Q: The target is a DUF2188 domain-containing protein from Methylobacterium: MAASPPPAPYRLQCVVHRESASGIIIHDEQILAPSENAAVADAKARFAQLLAGRSGSAALRDRAGRVVWSRRQNTPSGSATPEPEG

The starting nanobody, numbered sequentially rather than by an antibody scheme, is: EVQLVESGGGLVQPGGSLRLSCAASGFTFDFYITAWFRQAPGKEREGVSGINSDGGITYYADSVKGRFTISSDNAKNTVYLQMNSLRPEDTAVYYCARTTSGIAYFFNPGDYDYWGKGTLVTVSS

The two are predicted to dock like this:
């Protein structure tokens, strides 16, 4: 088994729309992951939990600022159409 | 020590434009959210617009969408609010606020740790 590469920083930026007067949650955090694929998996899981059936959007960026994954969820719970993964 | 200083307020006629600046100093944080709030006389403070530290997320209150634009110049540690098509109901003291948490309910003042002293915008004929 090869040694894991050291983790690299990725930046997850999410916007989740709420129905309340405060309206919007901004989530802007670092993900440390040993690879881009691992960072994307982590980002997907975190976005799904934050979204909780609401609408929102997310982007994951690498150290250079390049978007390596993004998703938009514009429809109500139960009728969501997944975006193509980048 | 963190400090936020607003500038750019003034008196302007309806339909006019102003650009507010929020100059930040003393920050060492990579992840933060900066927001503009405003408070008119006799009214509660309300959120106007916000931007995260790399500019990847912006948001606007419905009442200003299409008229106001938030932007940042991180080399100058400054956030801008370009206000166009101003109306008398935009009259308020405008406050710049910042949180260093990566999570904020965008228009909840209680989530913001640092506040400027405000700049007055008056829209009157």
């Amino acid at each position: 088994m090869a040694a894991s590469p050291p983790p690299a920083p990725y930046r997850l930026q999410c916007v989740v729309h709420r129905e309340s007067a405060s309206g919007i949650i901004i989530h802007d955090e670092q993900i440390l992951a040993p690879s881009e694929n691992a960072a994307v998996a982590d980002a997907k899981a975190r976005f799904a939990q934050l979204l909780a059936g609401r609408s929102g959007s997310a982007a994951l960026r690498d150290r250079a600022g390049r978007v390596v994954w993004s998703r938009r969820q514009n429809t109500p719970s139960g009728s969501a159409t997944p975006e193509p993964e980048g | 020590e963190v400090q936020l200083v607003e500038s750019g307020g003034g008196l302007v006629q309806p339909g006019g434009s102003l650009r507010l600046s929020c100059a930040a100093s003393g920050f060492t944080f990579d992840f933060y959210i900066t927001a503009w709030f405003r408070q008119a006389p006799g009214k509660e403070r309300e959120g106007v617009s916000g931007i995260n530290s790399d500019g990847g997320i912006t948001y606007y209150a419905d009442s200003v969408k299409g008229r106001f634009t938030i932007s940042s110049d991180n080399a100058k540690n400054t956030v801008y609010l370009q206000m166009n098509s101003l109306r008398p109901e935009d009259t308020a003291v405008y406050y710049c606020a910042r949180t260093t948490s990566g999570i904020a309910y965008f228009f909840n003042p209680g989530d913001y740790d640092y506040w400027g002293k405000g700049t007055l915008v008056t829209v009157s004929s």

A: Every structure and every effect on binding here is a computed judgment of the interface, not a measurement.

Q: What does G56T+Y105D do to the nanobody?

A: Predicted affinity increases, and this variant becomes the template for further replacements. The starting design has no reliably placed complex. Now T56 in CDR2 hydrogen-bonds to target Q13 and rests against R61, while D105 in CDR3 forms a salt bridge with target R18 and touches I25. Since the replacements arrive together, neither can take the credit alone.

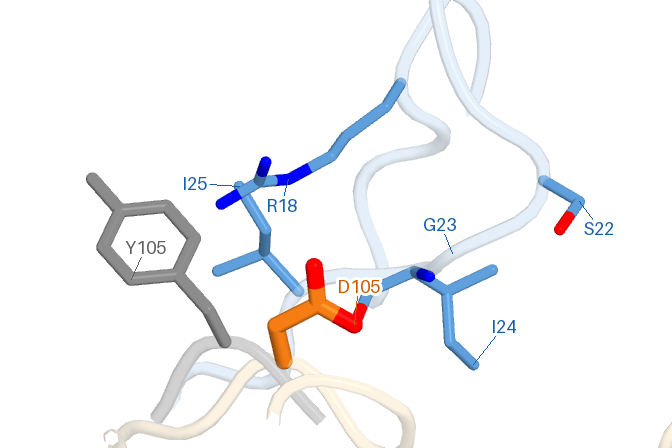
Y105D near target R18 and S22 to I25, with the old side chain gray, the new one orange and target residues blue. In every panel, a dashed line is a polar contact in that particular model; the text follows the consensus of the predictions, so the two can differ.

Q: What about F107W, in CDR3?

A: It is predicted to be helpful and joins the template. F107 only grazes target S22 and G23, whereas tryptophan lies against G23. Glycine leaves its backbone exposed, which may suit the broader ring. Binder I57 loses its contact with target Q13, apparently an affordable loss.

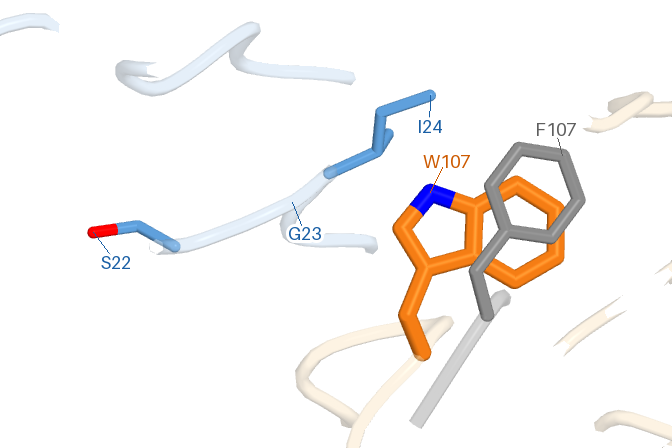
F107W beside target S22, G23 and I24.

Q: How does G102K fare in the same loop?

A: Predicted affinity decreases sharply, so the template keeps glycine. G102 makes a backbone-to-backbone hydrogen bond with target D28, and with lysine no dependable binding arrangement emerges. A positive charge might look attractive near target D28 and E29, but this close backbone pairing probably needs glycine's small size or flexibility.

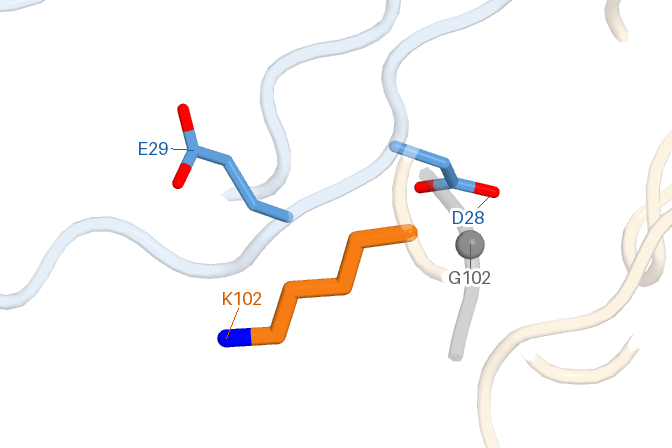
G102K with target D28 and E29.

Q: And F31T, in CDR1?

A: That variant comes out behind in the prediction. The phenylalanine ring spans target R11, D28, E29 and Q30, while threonine reaches only D28. Even charged and polar residues have carbon-rich stretches for a ring to lie on, and threonine seems too small to cover them.

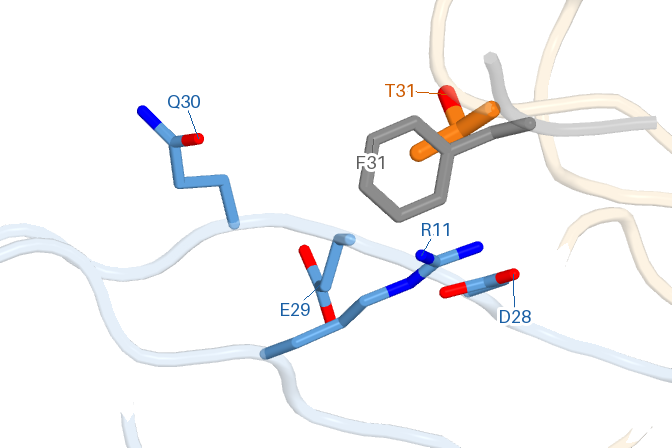
F31T with target R11, D28, E29 and Q30.

Q: What happens with I103M, in CDR3?

A: It is predicted to destabilize the complex. Isoleucine sits against target H27, but methionine contacts I25 instead. Both are hydrophobic, so the cost may come from leaving H27 or from pinning down a more flexible side chain.

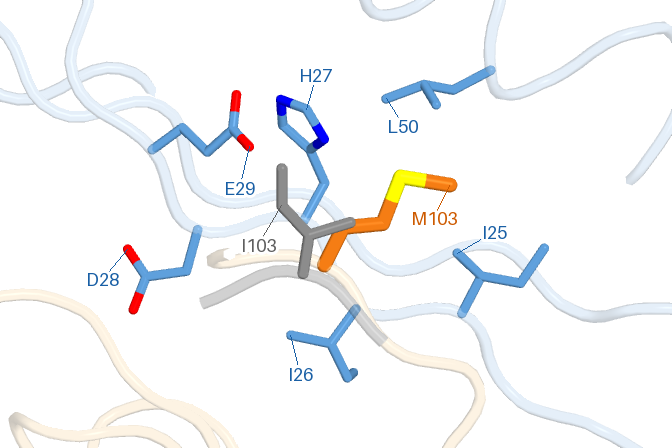
I103M among target residues I25 to E29 and L50.

Q: How does T56S compare with the template?

A: Predicted affinity decreases, and threonine stays. Both side chains hydrogen-bond to target Q13, so the contacts don't explain the difference. Threonine's extra methyl group might help hold the hydroxyl in position.

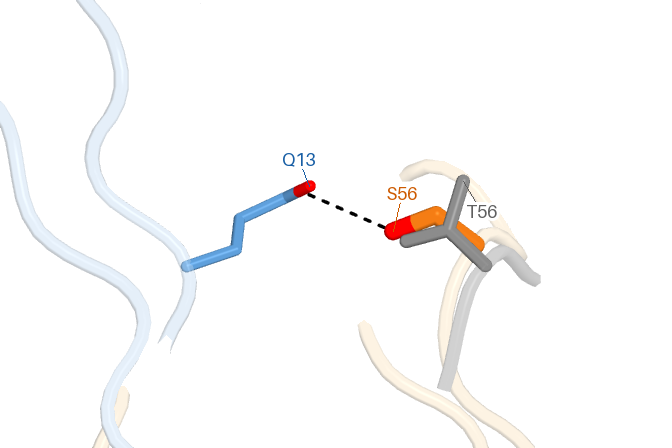
T56S next to target Q13.

Q: What is the effect of F106I, in CDR3?

A: It comes out ahead in the prediction and is carried forward. Either residue pairs its backbone with target I24 and nestles against I24 and I26, while binder W107 loses its packing against target G23. With no new contact to account for the gain, one possibility is that isoleucine, which branches close to the backbone, favors the extended shape needed alongside a target strand.

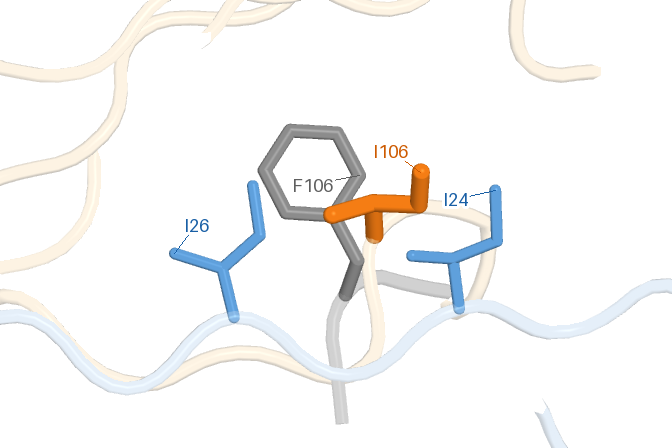
F106I with target I24 and I26.

Q: And I106V at that same position?

A: This is predicted to stabilize the complex further, so valine enters the template. The backbone bond to target I24 and the packing against I24 and I26 persist. The contacts again give no reason, but valine shares isoleucine's strand preference, and the trend from phenylalanine suggests that this hydrophobic patch suits a compact side chain.

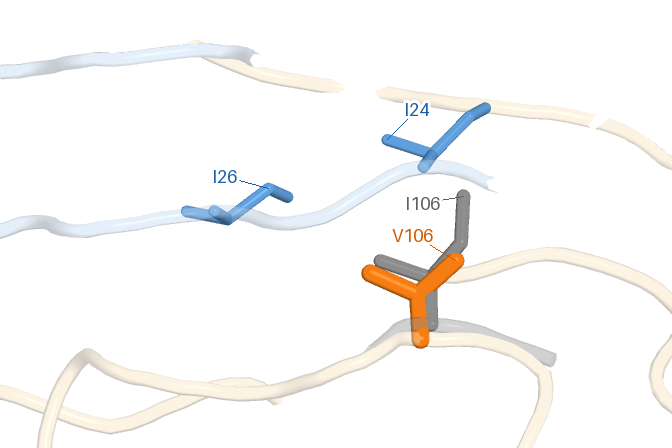
I106V beside target I24 and I26.

Q: What does F31Y do?

A: It is predicted to be harmless but no improvement, and the template retains F31. Tyrosine covers the same target residues, R11, D28, E29 and Q30. The shared ring appears to do the work, with the hydroxyl adding little.

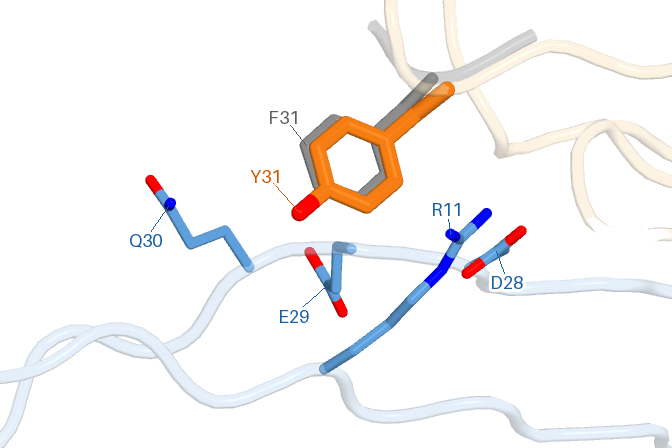
F31Y near target R11, D28, E29 and Q30.

Q: How about A104W, in CDR3?

A: It falls far behind in the prediction. A104 forms a main-chain hydrogen bond with target I26, and the tryptophan variant cannot be placed on the target with confidence. This position lies in the middle of the paired stretch, where a bulky ring probably keeps the backbones from meeting.

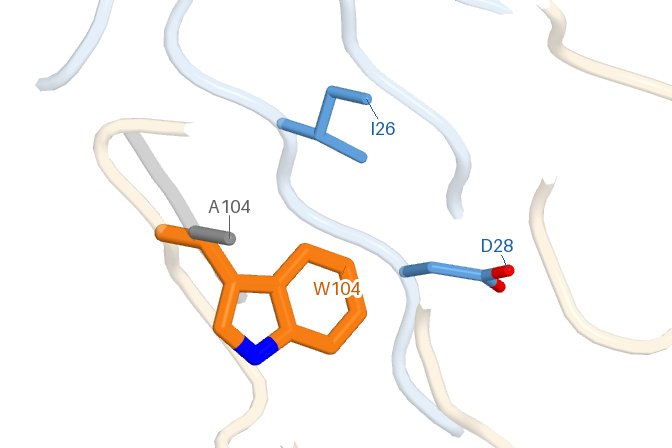
A104W with target I26 and D28.

Q: What comes of I57Q, in CDR2?

A: It is predicted to be very harmful. Isoleucine leans on target V15 and I26, whereas glutamine merely brushes Q13. A polar amide is a poor partner for those two hydrophobic side chains, so the lost packing is the likely cause.

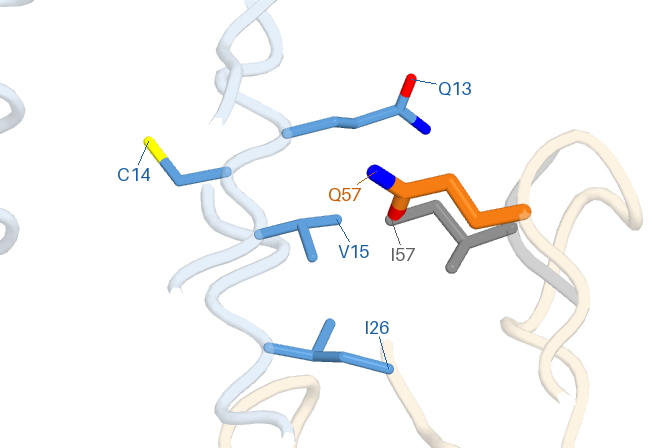
I57Q with target Q13, C14, V15 and I26.

Q: Where does F31H land?

A: Behind the template in the prediction. Histidine keeps phenylalanine's contacts with target R11 and Q30 but gives up D28 and E29. Taken with threonine and tyrosine, this suggests that the site prefers a six-membered aromatic ring, and that a smaller, more polar ring covers too little.

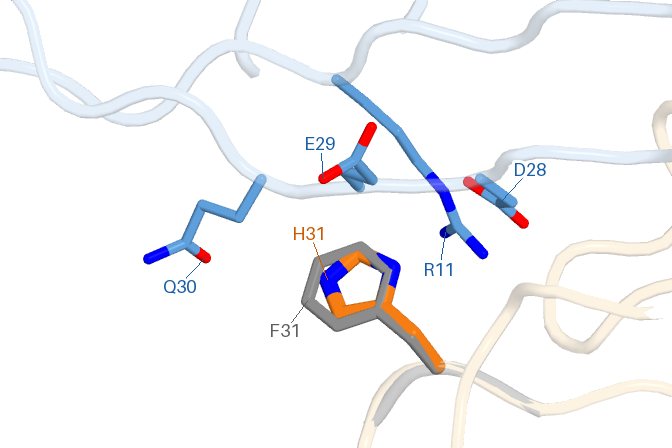
F31H near target R11 and D28 to Q30, with the old binder laid onto the new pose.

Q: What happens with D105L?

A: Predicted affinity is about unchanged, so aspartate stays. Leucine gives up the salt bridge to target R18, keeps the contact with I25 and adds one with S22. The added packing may offset the lost charge pair, and the salt bridge itself appears dispensable.

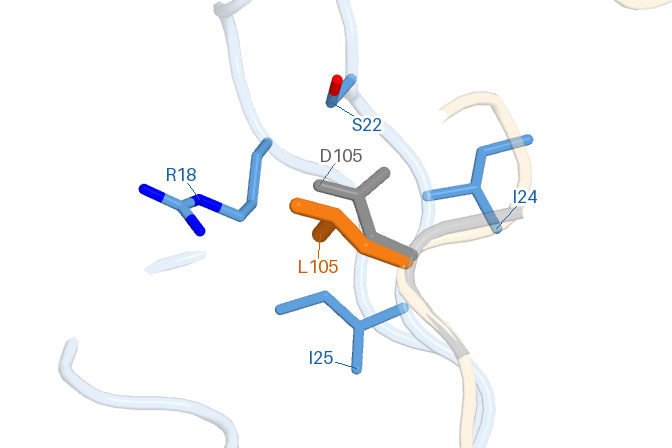
D105L among target R18, S22, I24 and I25.

Q: And I103L?

A: It comes out level in the prediction, leaving the template as it is. Leucine rests against target H27 just as isoleucine does, and binder D105 gains some packing against target R18. Set beside methionine, this supports the idea that position 103 benefits from a branched hydrophobic side chain that stays on H27.

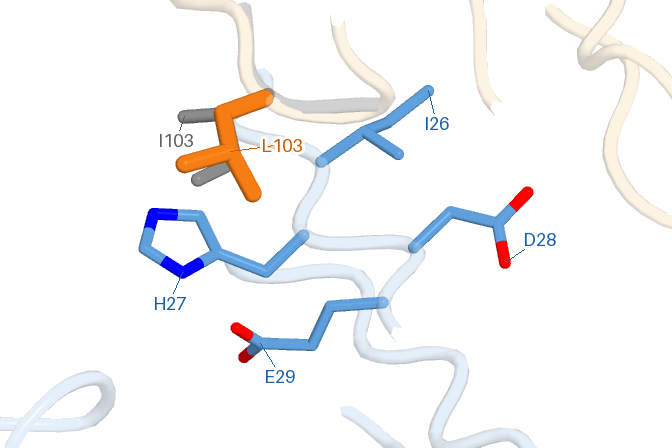
I103L alongside target I26, H27, D28 and E29.

Q: What does S53R do in CDR2?

A: It is predicted to destabilize the complex greatly. Serine hydrogen-bonds to target R11, while arginine finds no lasting partner. Binder D54 also loses its packing against R11, and binder F31 against target E29, although binder I57 regains target Q13. A long, positive side chain beside the positive R11 plausibly unsettles the area through both bulk and repulsion.

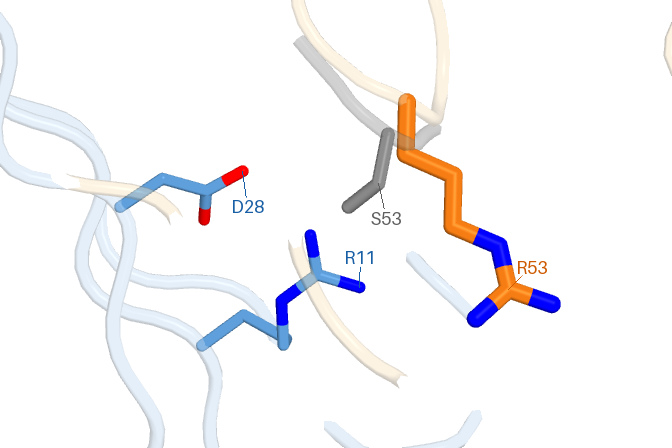
S53R with target R11 and D28.

Q: How does G102P+D105S fare?

A: Predicted affinity decreases steeply, and the template stands. No trustworthy pose remains to support the G102 backbone bond to target D28 or the D105 contacts with target R18 and I25. Proline is the likelier culprit, since it restricts the backbone and lacks an amide hydrogen, and position 105 tolerates leucine. Still, this variant doesn't separate the two replacements.

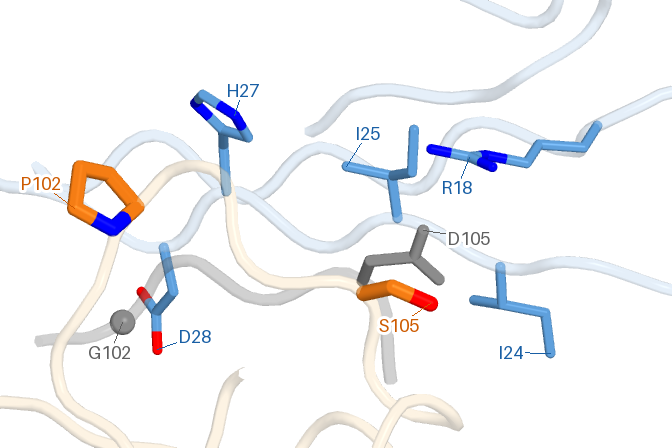
G102P+D105S laid onto the earlier design's pose, with target R18, I24, I25, H27 and D28.

Q: Which design is best overall?

A: The template carrying G56T+Y105D+F106V+F107W, which comes out far ahead of the starting design in the prediction and has a confidently modelled interface. Its sequence is: EVQLVESGGGLVQPGGSLRLSCAASGFTFDFYITAWFRQAPGKEREGVSGINSDGTITYYADSVKGRFTISSDNAKNTVYLQMNSLRPEDTAVYYCARTTSGIADVWNPGDYDYWGKGTLVTVSS

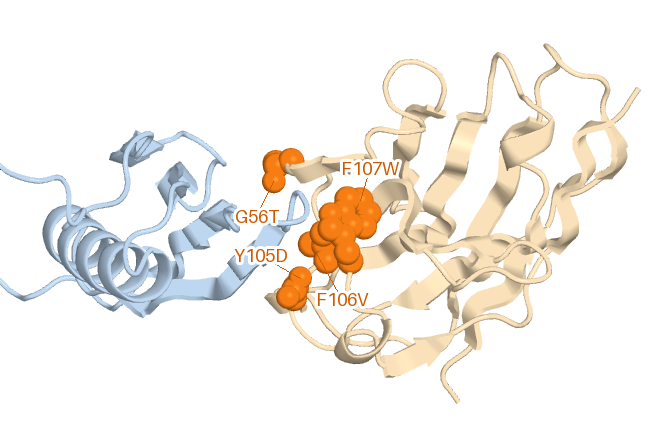
The whole final complex, with the target pale blue, the binder pale orange and side chains that differ from the start as orange spheres.

Q: What does this target want from a binder?

A: The predictions favor a CDR3 that runs along a target strand, with the backbones of binder G102, A104 and V106 bonded to target D28, I26 and I24, respectively. They favor glycine at 102, a small residue at 104, compact valine at 106, and isoleucine or leucine at 103 against target H27. Position 105 accepts aspartate or leucine. Tryptophan is preferred over phenylalanine at 107, where in the final model it hydrogen-bonds to the backbone of target S22.

In the other loops, they favor phenylalanine or tyrosine at 31, serine at 53 for target R11, threonine at 56 for target Q13, and a hydrophobic residue at 57 for target V15 and I26. Binder I33 and Y59 also touch I26, binder N52 hydrogen-bonds to target D28, and binder D54 forms a salt bridge with R11 despite lying near the like-charged D28, though no variant tests these four.

The predictions argue most strongly against bulk at 102 or 104, a polar replacement at 57, arginine at 53 and, probably, proline at 102.